Biochemist: The target is a DUF503 domain-containing protein from Thermodesulfobium: MIRTCLIEFELYFPYIVSIKEHRKIMQAIISNIKKQNISVLEILNKNIRSSTLYLSAVKENEVDIHRLYDYYINFFLDRPDIRLISYNIEIY

The starting nanobody, numbered sequentially along its chain, is: QVQLQESGGGLVQAGGSLRLSCAASGSTVPISIATWYRQAPGKQREWVATMYSNGDTIYASSVEGRFTLSRDNAKNTVYLQMNSLKPEDTAVYYCNLILGVTRYWGQGTQVTVSS

The predicted pose of the binder on its target:
Amino acid sequence: MIRTCLIEFELYFPYIVSIKEHRKIMQAIISNIKKQNISVLEILNKNIRSSTLYLSAVKENEVDIHRLYDYYINFFLDRPDIRLISYNIEIY
Amino acid sequence: QVQLQESGGGLVQAGGSLRLSCAASGSTVPISIATWYRQAPGKQREWVATMYSNGDTIYASSVEGRFTLSRDNAKNTVYLQMNSLKPEDTAVYYCNLILGVTRYWGQGTQVTVSS
Repeated sequence: MIRTCLIEFELYFPYIVSIKEHRKIMQAIISNIKKQNISVLEILNKNIRSSTLYLSAVKENEVDIHRLYDYYINFFLDRPDIRLISYNIEIY
Repeated sequence: QVQLQESGGGLVQAGGSLRLSCAASGSTVPISIATWYRQAPGKQREWVATMYSNGDTIYASSVEGRFTLSRDNAKNTVYLQMNSLKPEDTAVYYCNLILGVTRYWGQGTQVTVSS
């Protein structure tokens, strides 16, 4: 069954000291996500060291949605420059 | 079904201490990530501190050195020890727990620090 999702990541950037550094990191990540045919939007917080990242995709089934979710959870957990502080998914 | 219970809030004088608790009942799945947020009246919710399953912790600069996260894995409970409290710490504190891949929110507990 065709499924869609809205994925939310709460991100923390422990080592940046400027919004320029924040944008450099995230522009590279967002560009790569877009190349995977995934819709992506970052909402900036007042604290330059944090943001919320939303991903959305259409997949042939729910298993592929969960594979996508697990992939990006591990992607953010494995980075030294970003700490993943919360995540959530809605599947439609 | 999983339920989160926050406790430990209250009224305290500046320089005092409080210990907040956030307990997950109804789950055998260990806590993957535990995060505390806070929200003062008229302000956006702000991140306070996070603990990971391996025991690593990170803190917002405004609380580092004063607040300490800990946990009791047997009780699926996370604690926020808040020392050297300031009036600026006055807020509703929210627990956010990830159990497996599912996010759960607490209802919030009020912390009020008087001068």

Structural biologist: Every structure and outcome here is a computed prediction, untested by experiment.

Biochemist: What does the first step, V101→R in the binder's CDR3, do?

Structural biologist: V101 only grazes the target's Y69, D70 and Y87. With arginine, predicted binding is stronger, and this becomes the running best. R101 packs against Y69, makes a backbone hydrogen bond with it and forms a salt bridge with D70. A long, positive side chain probably suits this helix because it can reach the acid.

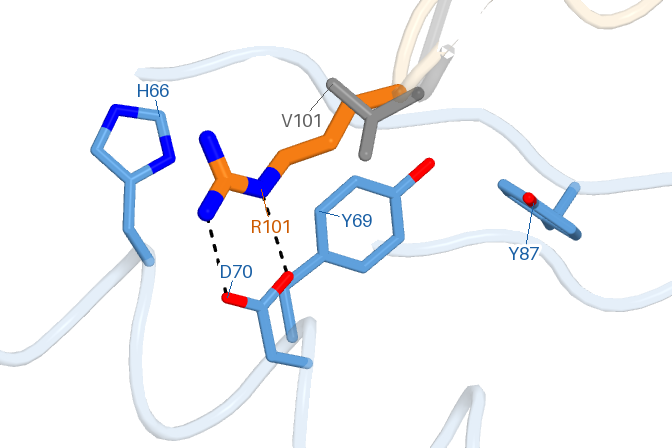
V101→R near the target's H66, Y69, D70 and Y87, with the old side chain gray, the new one orange and target residues blue. Throughout, dashed lines are the polar contacts of just the one model drawn; the text goes by what most predictions agree on, which may be fewer bonds.

Biochemist: Next come P30→G and S32→M in CDR1, with I98→V in CDR3.

Structural biologist: P30 has no lasting contact, S32 brushes the target's Y87, and I98 rests against it. The modelled interface improves, and all three are kept. Positions 30 and 32 remain peripheral, while V98 lies against both S86 and Y87. The binder's Y37, R101 and R103 gain contacts with the target's I85, H66 and N88, respectively. The smaller valine may allow closer seating, but no mutation can be credited alone.

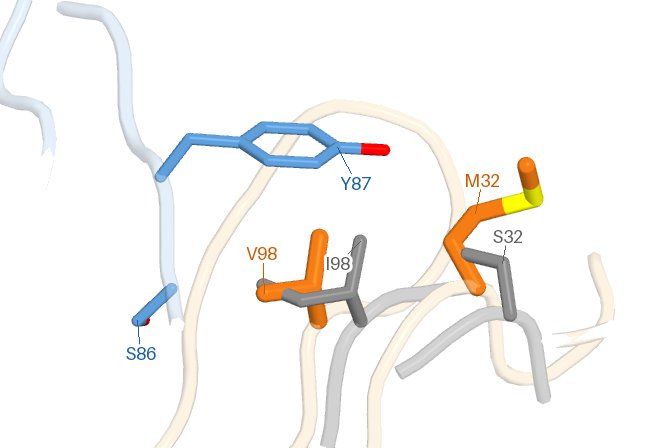
I98→V and S32→M beside the target's S86 and Y87.

Biochemist: What about I58→P in CDR2, together with R101→Y and R103→K in CDR3?

Structural biologist: I58 leans on the target's R83, R101 holds the helix, and R103 pairs with E8 and contacts N88. The variant scores far below the running best and is dropped. It cannot be placed reliably on the target. Disturbing both salt bridges could be responsible, as could proline's constraint on the backbone.

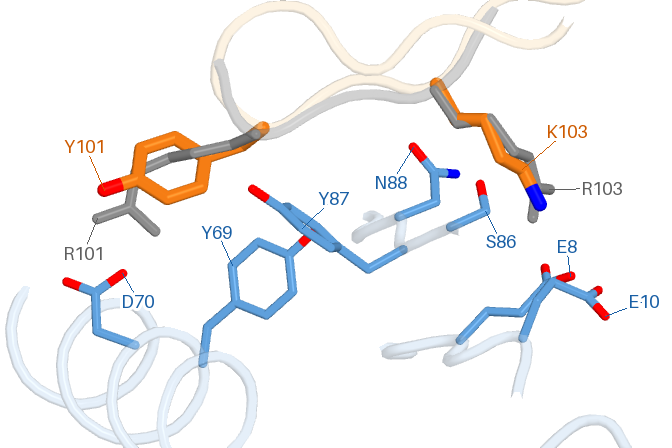
R101→Y and R103→K laid onto the earlier pose, near the target's E8, Y69, D70 and N88.

Biochemist: And T50→I in CDR2 with T102→Y in CDR3?

Structural biologist: T50 sits against the target's I85, and T102 skims Y87 and N88. Predicted binding is stronger, so the pair carries forward. I50 still covers I85, Y102 reaches I89, and the binder's Y37 now packs and hydrogen-bonds with E10. Matching nonpolar surfaces plausibly helps, though this step cannot separate the two mutations.

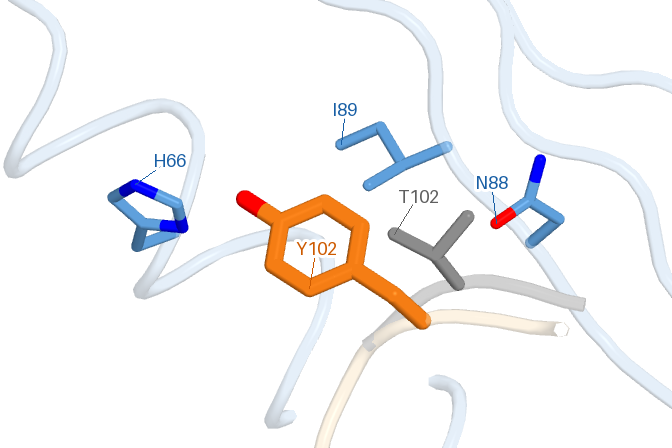
T102→Y with the target's H66, N88 and I89.

Biochemist: How does I33→L in CDR1 fare?

Structural biologist: I33 nestles against the target's L84, I85 and Y87. The modelled interface deteriorates sharply, and isoleucine stays. No dependable binding position emerges. Leucine is the same size but branches farther from the backbone, so shape seems to matter here.

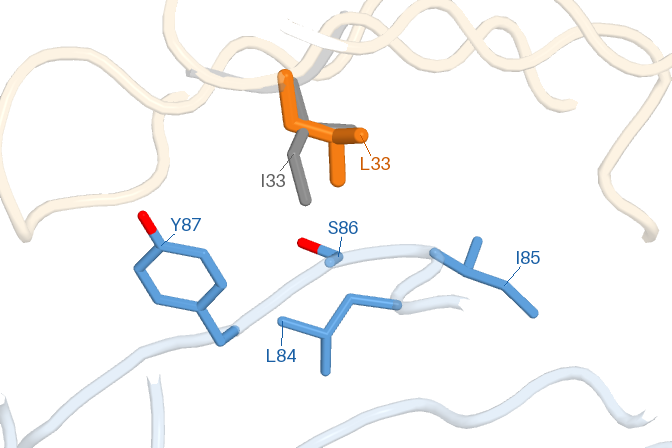
I33→L laid onto the earlier pose, beside the target's L84, I85, S86 and Y87.

Biochemist: Then V98→L, in CDR3?

Structural biologist: V98 lies on the target's S86 and Y87. Leucine scores below the running best and is set aside. It touches the same residues, and the binder's D56 gains a salt bridge with R83, but R103 loses its backbone hydrogen bond with N88. The extra bulk may nudge the loop out of place.

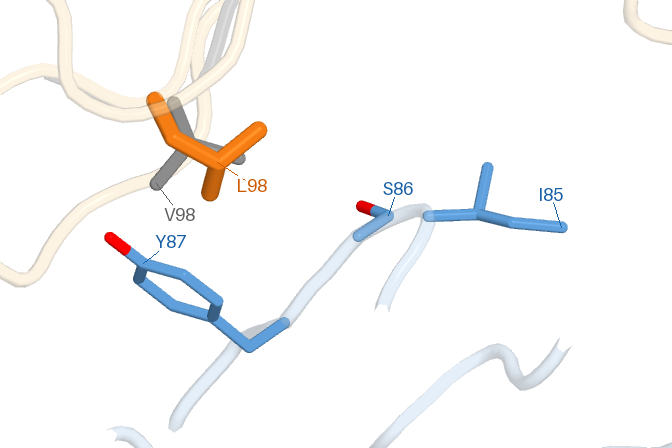
V98→L against the target's I85, S86 and Y87.

Biochemist: What happens with Y102→V?

Structural biologist: The binder's Y102 packs against the target's I89. Predicted binding is essentially unchanged, and the running best keeps tyrosine. Valine gives up I89 and only brushes N88, so that packing looks dispensable. This hints that T50→I mattered more in the earlier pair, without proving it.

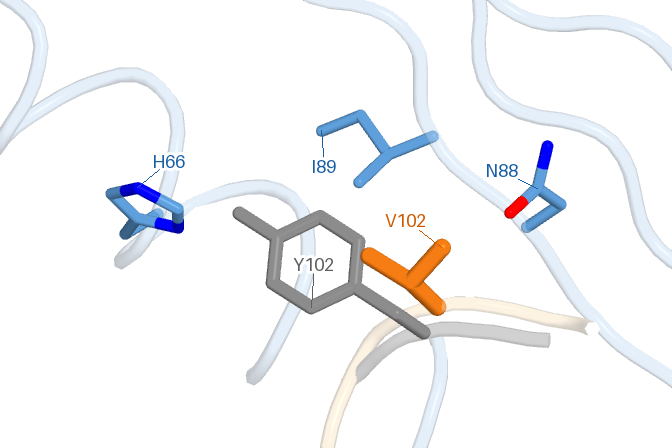
Y102→V near the target's H66, N88 and I89.

Biochemist: And G100→R, in the same loop?

Structural biologist: G100 makes a backbone hydrogen bond with the target's Y87. The variant scores about level with the running best and is not adopted. Arginine keeps that bond and adds nothing, presumably because its side chain finds no partner.

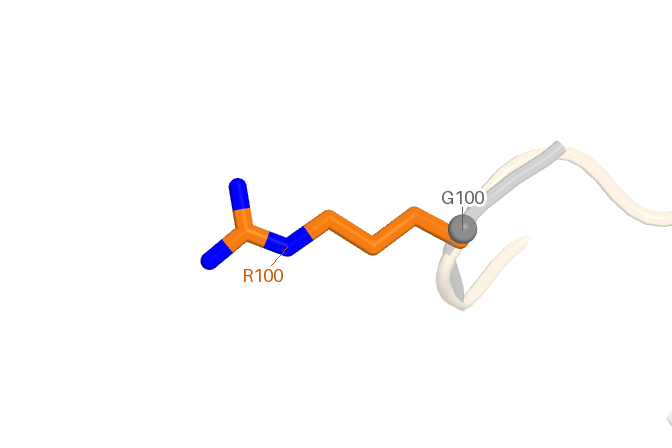
G100→R, with no target residue close enough to be drawn.

Biochemist: Now I58→L in CDR2, with N96→Y and R103→I in CDR3.

Structural biologist: I58 touches the target's Y12 and R83, N96 hydrogen-bonds to S86, and R103 engages E8 and N88. Predicted binding is much weaker, and all three are discarded. The binding arrangement becomes uncertain. Losing the charge opposite E8 is one possible cause, and crowding by tyrosine is another.

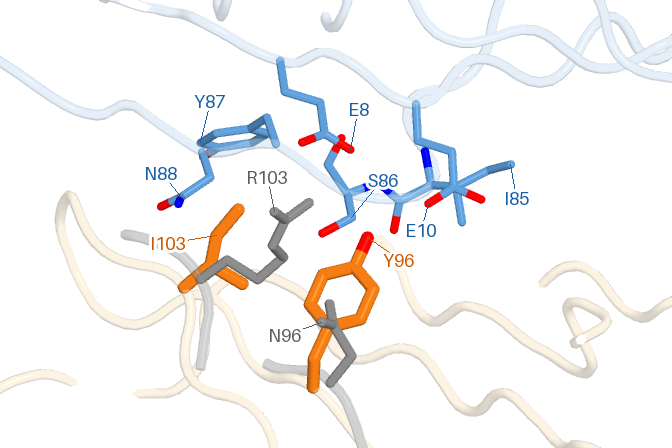
R103→I and N96→Y laid onto the earlier pose, near the target's E8, E10, S86 and N88.

Biochemist: What does R101→N do by itself?

Structural biologist: The binder's R101 contacts H66, Y69 and D70 on the target's helix. The modelled interface deteriorates greatly, so arginine remains. The complex has no trustworthy arrangement. Asparagine may be too short to bridge the helix and too polar to pack well. Lost charge is unlikely to explain everything, since the starting design docks with valine here.

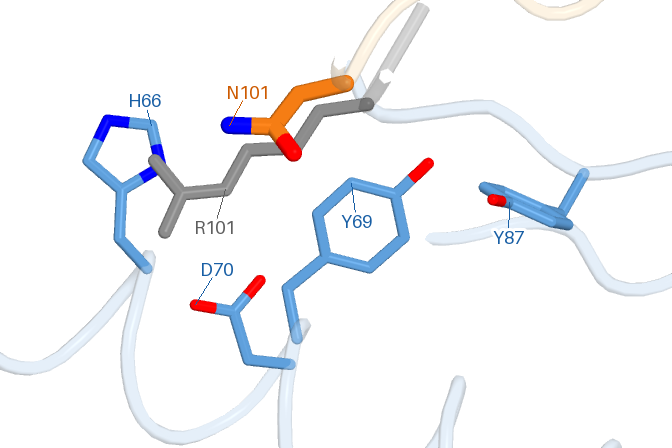
R101→N laid onto the earlier pose, facing the target's H66, Y69, D70 and Y87.

Biochemist: How about Y52→V in CDR2?

Structural biologist: Y52 lies along the target's R83 and hydrogen-bonds to the backbone of L84. Valine scores far below the running best and is rejected. The nanobody has no well-defined placement, probably because valine offers neither the broad ring nor a hydrogen-bonding group.

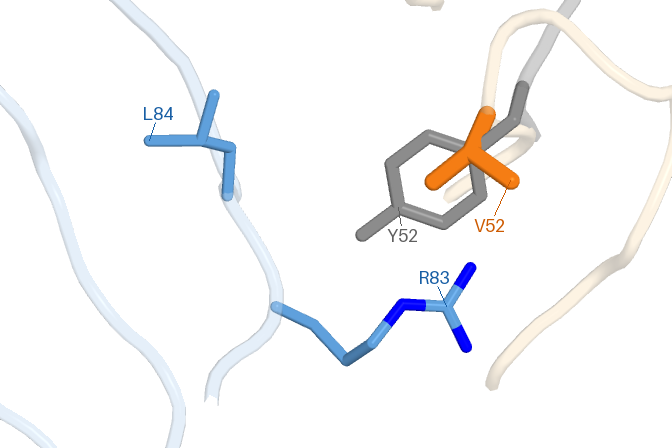
Y52→V laid onto the earlier pose, beside the target's R83 and L84.

Biochemist: And R103→S alone?

Structural biologist: The binder's R103 forms a salt bridge with the target's E8, plus packing and a backbone hydrogen bond with N88. Predicted binding is far weaker, and the running best stands. No reliable complex appears. With this position isolated, arginine's reach and charge look important, and their loss may also have hurt the earlier combinations.

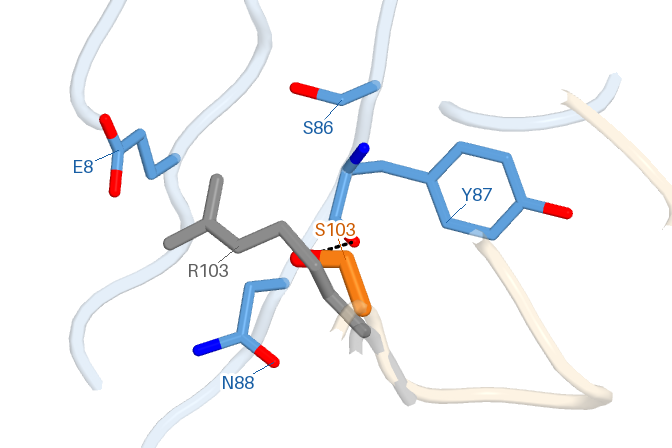
R103→S near the target's E8, S86, Y87 and N88.

Biochemist: Next, N96→V with R101→H, both in CDR3.

Structural biologist: N96 hydrogen-bonds to the target's S86, while R101 holds H66, Y69 and D70. The modelled interface improves, giving a new running best. V96 has no persistent target contact, and the binder's R103 takes over bonding to S86. H101 hydrogen-bonds to H66 and D70 and keeps the packing and the backbone bond with Y69. Its ring seems to supply both surface and polar groups without a salt bridge, though either mutation could account for the gain.

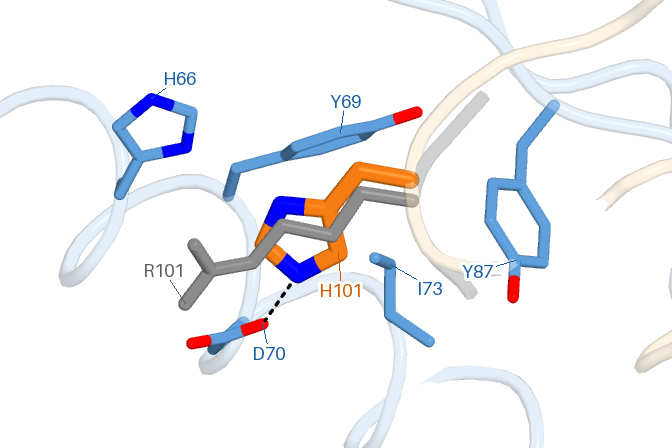
R101→H among the target's H66, Y69, D70, I73 and Y87.

Biochemist: What follows from I50→S with R103→S?

Structural biologist: I50 covers the target's I85, and R103 now engages E8, S86 and N88. This pair scores far below the running best and is dropped. Both serines hardly reach the target. The binder's Y37 also loses its E10 hydrogen bond and I85 packing, and Y52 its packing on L84. Shortening both side chains probably loosens the whole face, although R103→S was already costly alone.

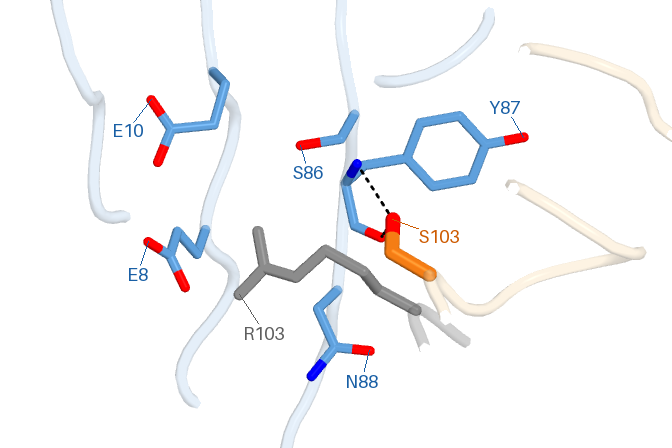
R103→S with the target's E8, E10, S86, Y87 and N88.

Biochemist: And I50→M with Y52→W in CDR2?

Structural biologist: I50 rests on the target's I85, and Y52 packs against R83 and L84, bonding to the latter's backbone. Predicted binding is much weaker, so neither is kept. Those contacts survive, M50 adds Y12, and the binder's D56 pairs with R83. However, Y37 and W47 come away from the target's I85, and H101 loses its hydrogen bond to H66. The longer and bulkier side chains may prop the interface apart.

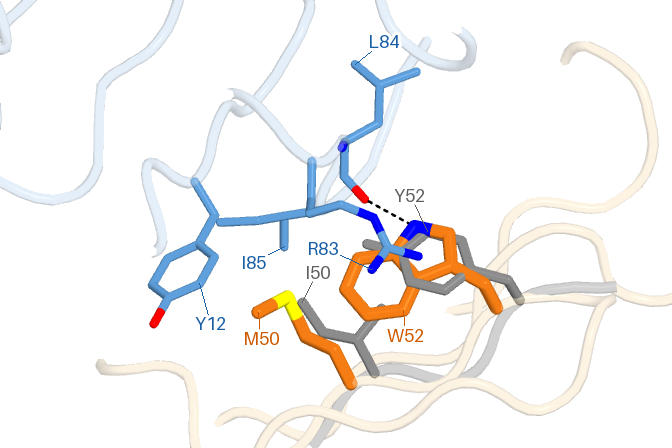
Y52→W and I50→M beside the target's Y12, R83, L84 and I85.

Biochemist: What about D56→F, also in CDR2?

Structural biologist: D56 makes only glancing contact with the target's R83. The modelled interface deteriorates severely, and aspartate stays. The variant cannot be docked with confidence. So slight a contact does not explain this, though a negative charge near R83 or the loop's shape may matter.

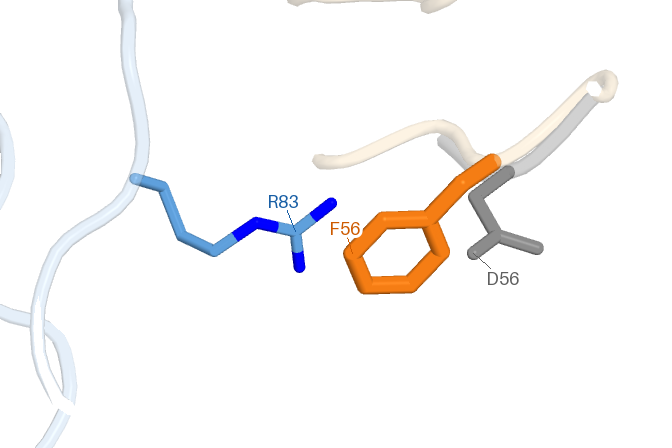
D56→F laid onto the earlier pose, near the target's R83.

Biochemist: Then L99→I with H101→V in CDR3?

Structural biologist: L99 has no regular target contact, while H101 engages the target's H66, Y69 and D70. The variant scores below the running best and is not kept. I99 stays clear of the target, and V101 holds only Y69. The binder's G100 loses its bond with Y87, and Y52 its packing on L84. Missing histidine's hydrogen bonds is a likely cause, but L99→I could contribute.

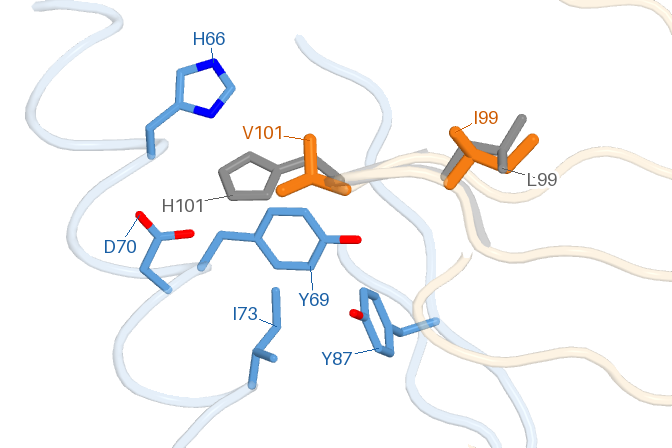
H101→V and L99→I near the target's H66, Y69, D70, I73 and Y87.

Biochemist: Which design comes out best overall?

Structural biologist: The one from the N96→V and R101→H step. Relative to the start, it carries P30→G, S32→M, T50→I, N96→V, I98→V, V101→H and T102→Y. Its predicted binding is far stronger, and its interface is modelled with confidence.

Its sequence is: QVQLQESGGGLVQAGGSLRLSCAASGSTVGIMIATWYRQAPGKQREWVAIMYSNGDTIYASSVEGRFTLSRDNAKNTVYLQMNSLKPEDTAVYYCVLVLGHYRYWGQGTQVTVSS

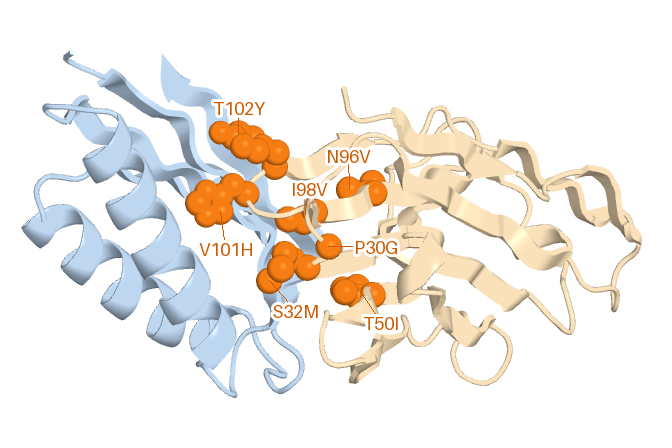
The final complex, with the target pale blue, the binder pale orange and side chains that differ from the start as orange spheres.

Biochemist: So what does this target want from a binder?

Structural biologist: The predictions favor a closely fitted cover over the target's strand from R83 to I89. The binder's I33, T35, Y37, W47 and I50 surround I85 with largely nonpolar surface, and a compact V98 suits S86 and Y87. Polar contacts frame that patch: the binder's Y52 bonds to the L84 backbone, Y37 to E10, and a long, positive R103 to E8 and S86. Binder position 101 favors histidine or arginine, which can both pack on the target's helix and reach D70. Positions 100 and 102 look more forgiving.

The predictions argue against leucine at binder positions 33 or 98, shortening Y52 or R103, asparagine at 101, phenylalanine at 56, and bulking up 50 and 52 together.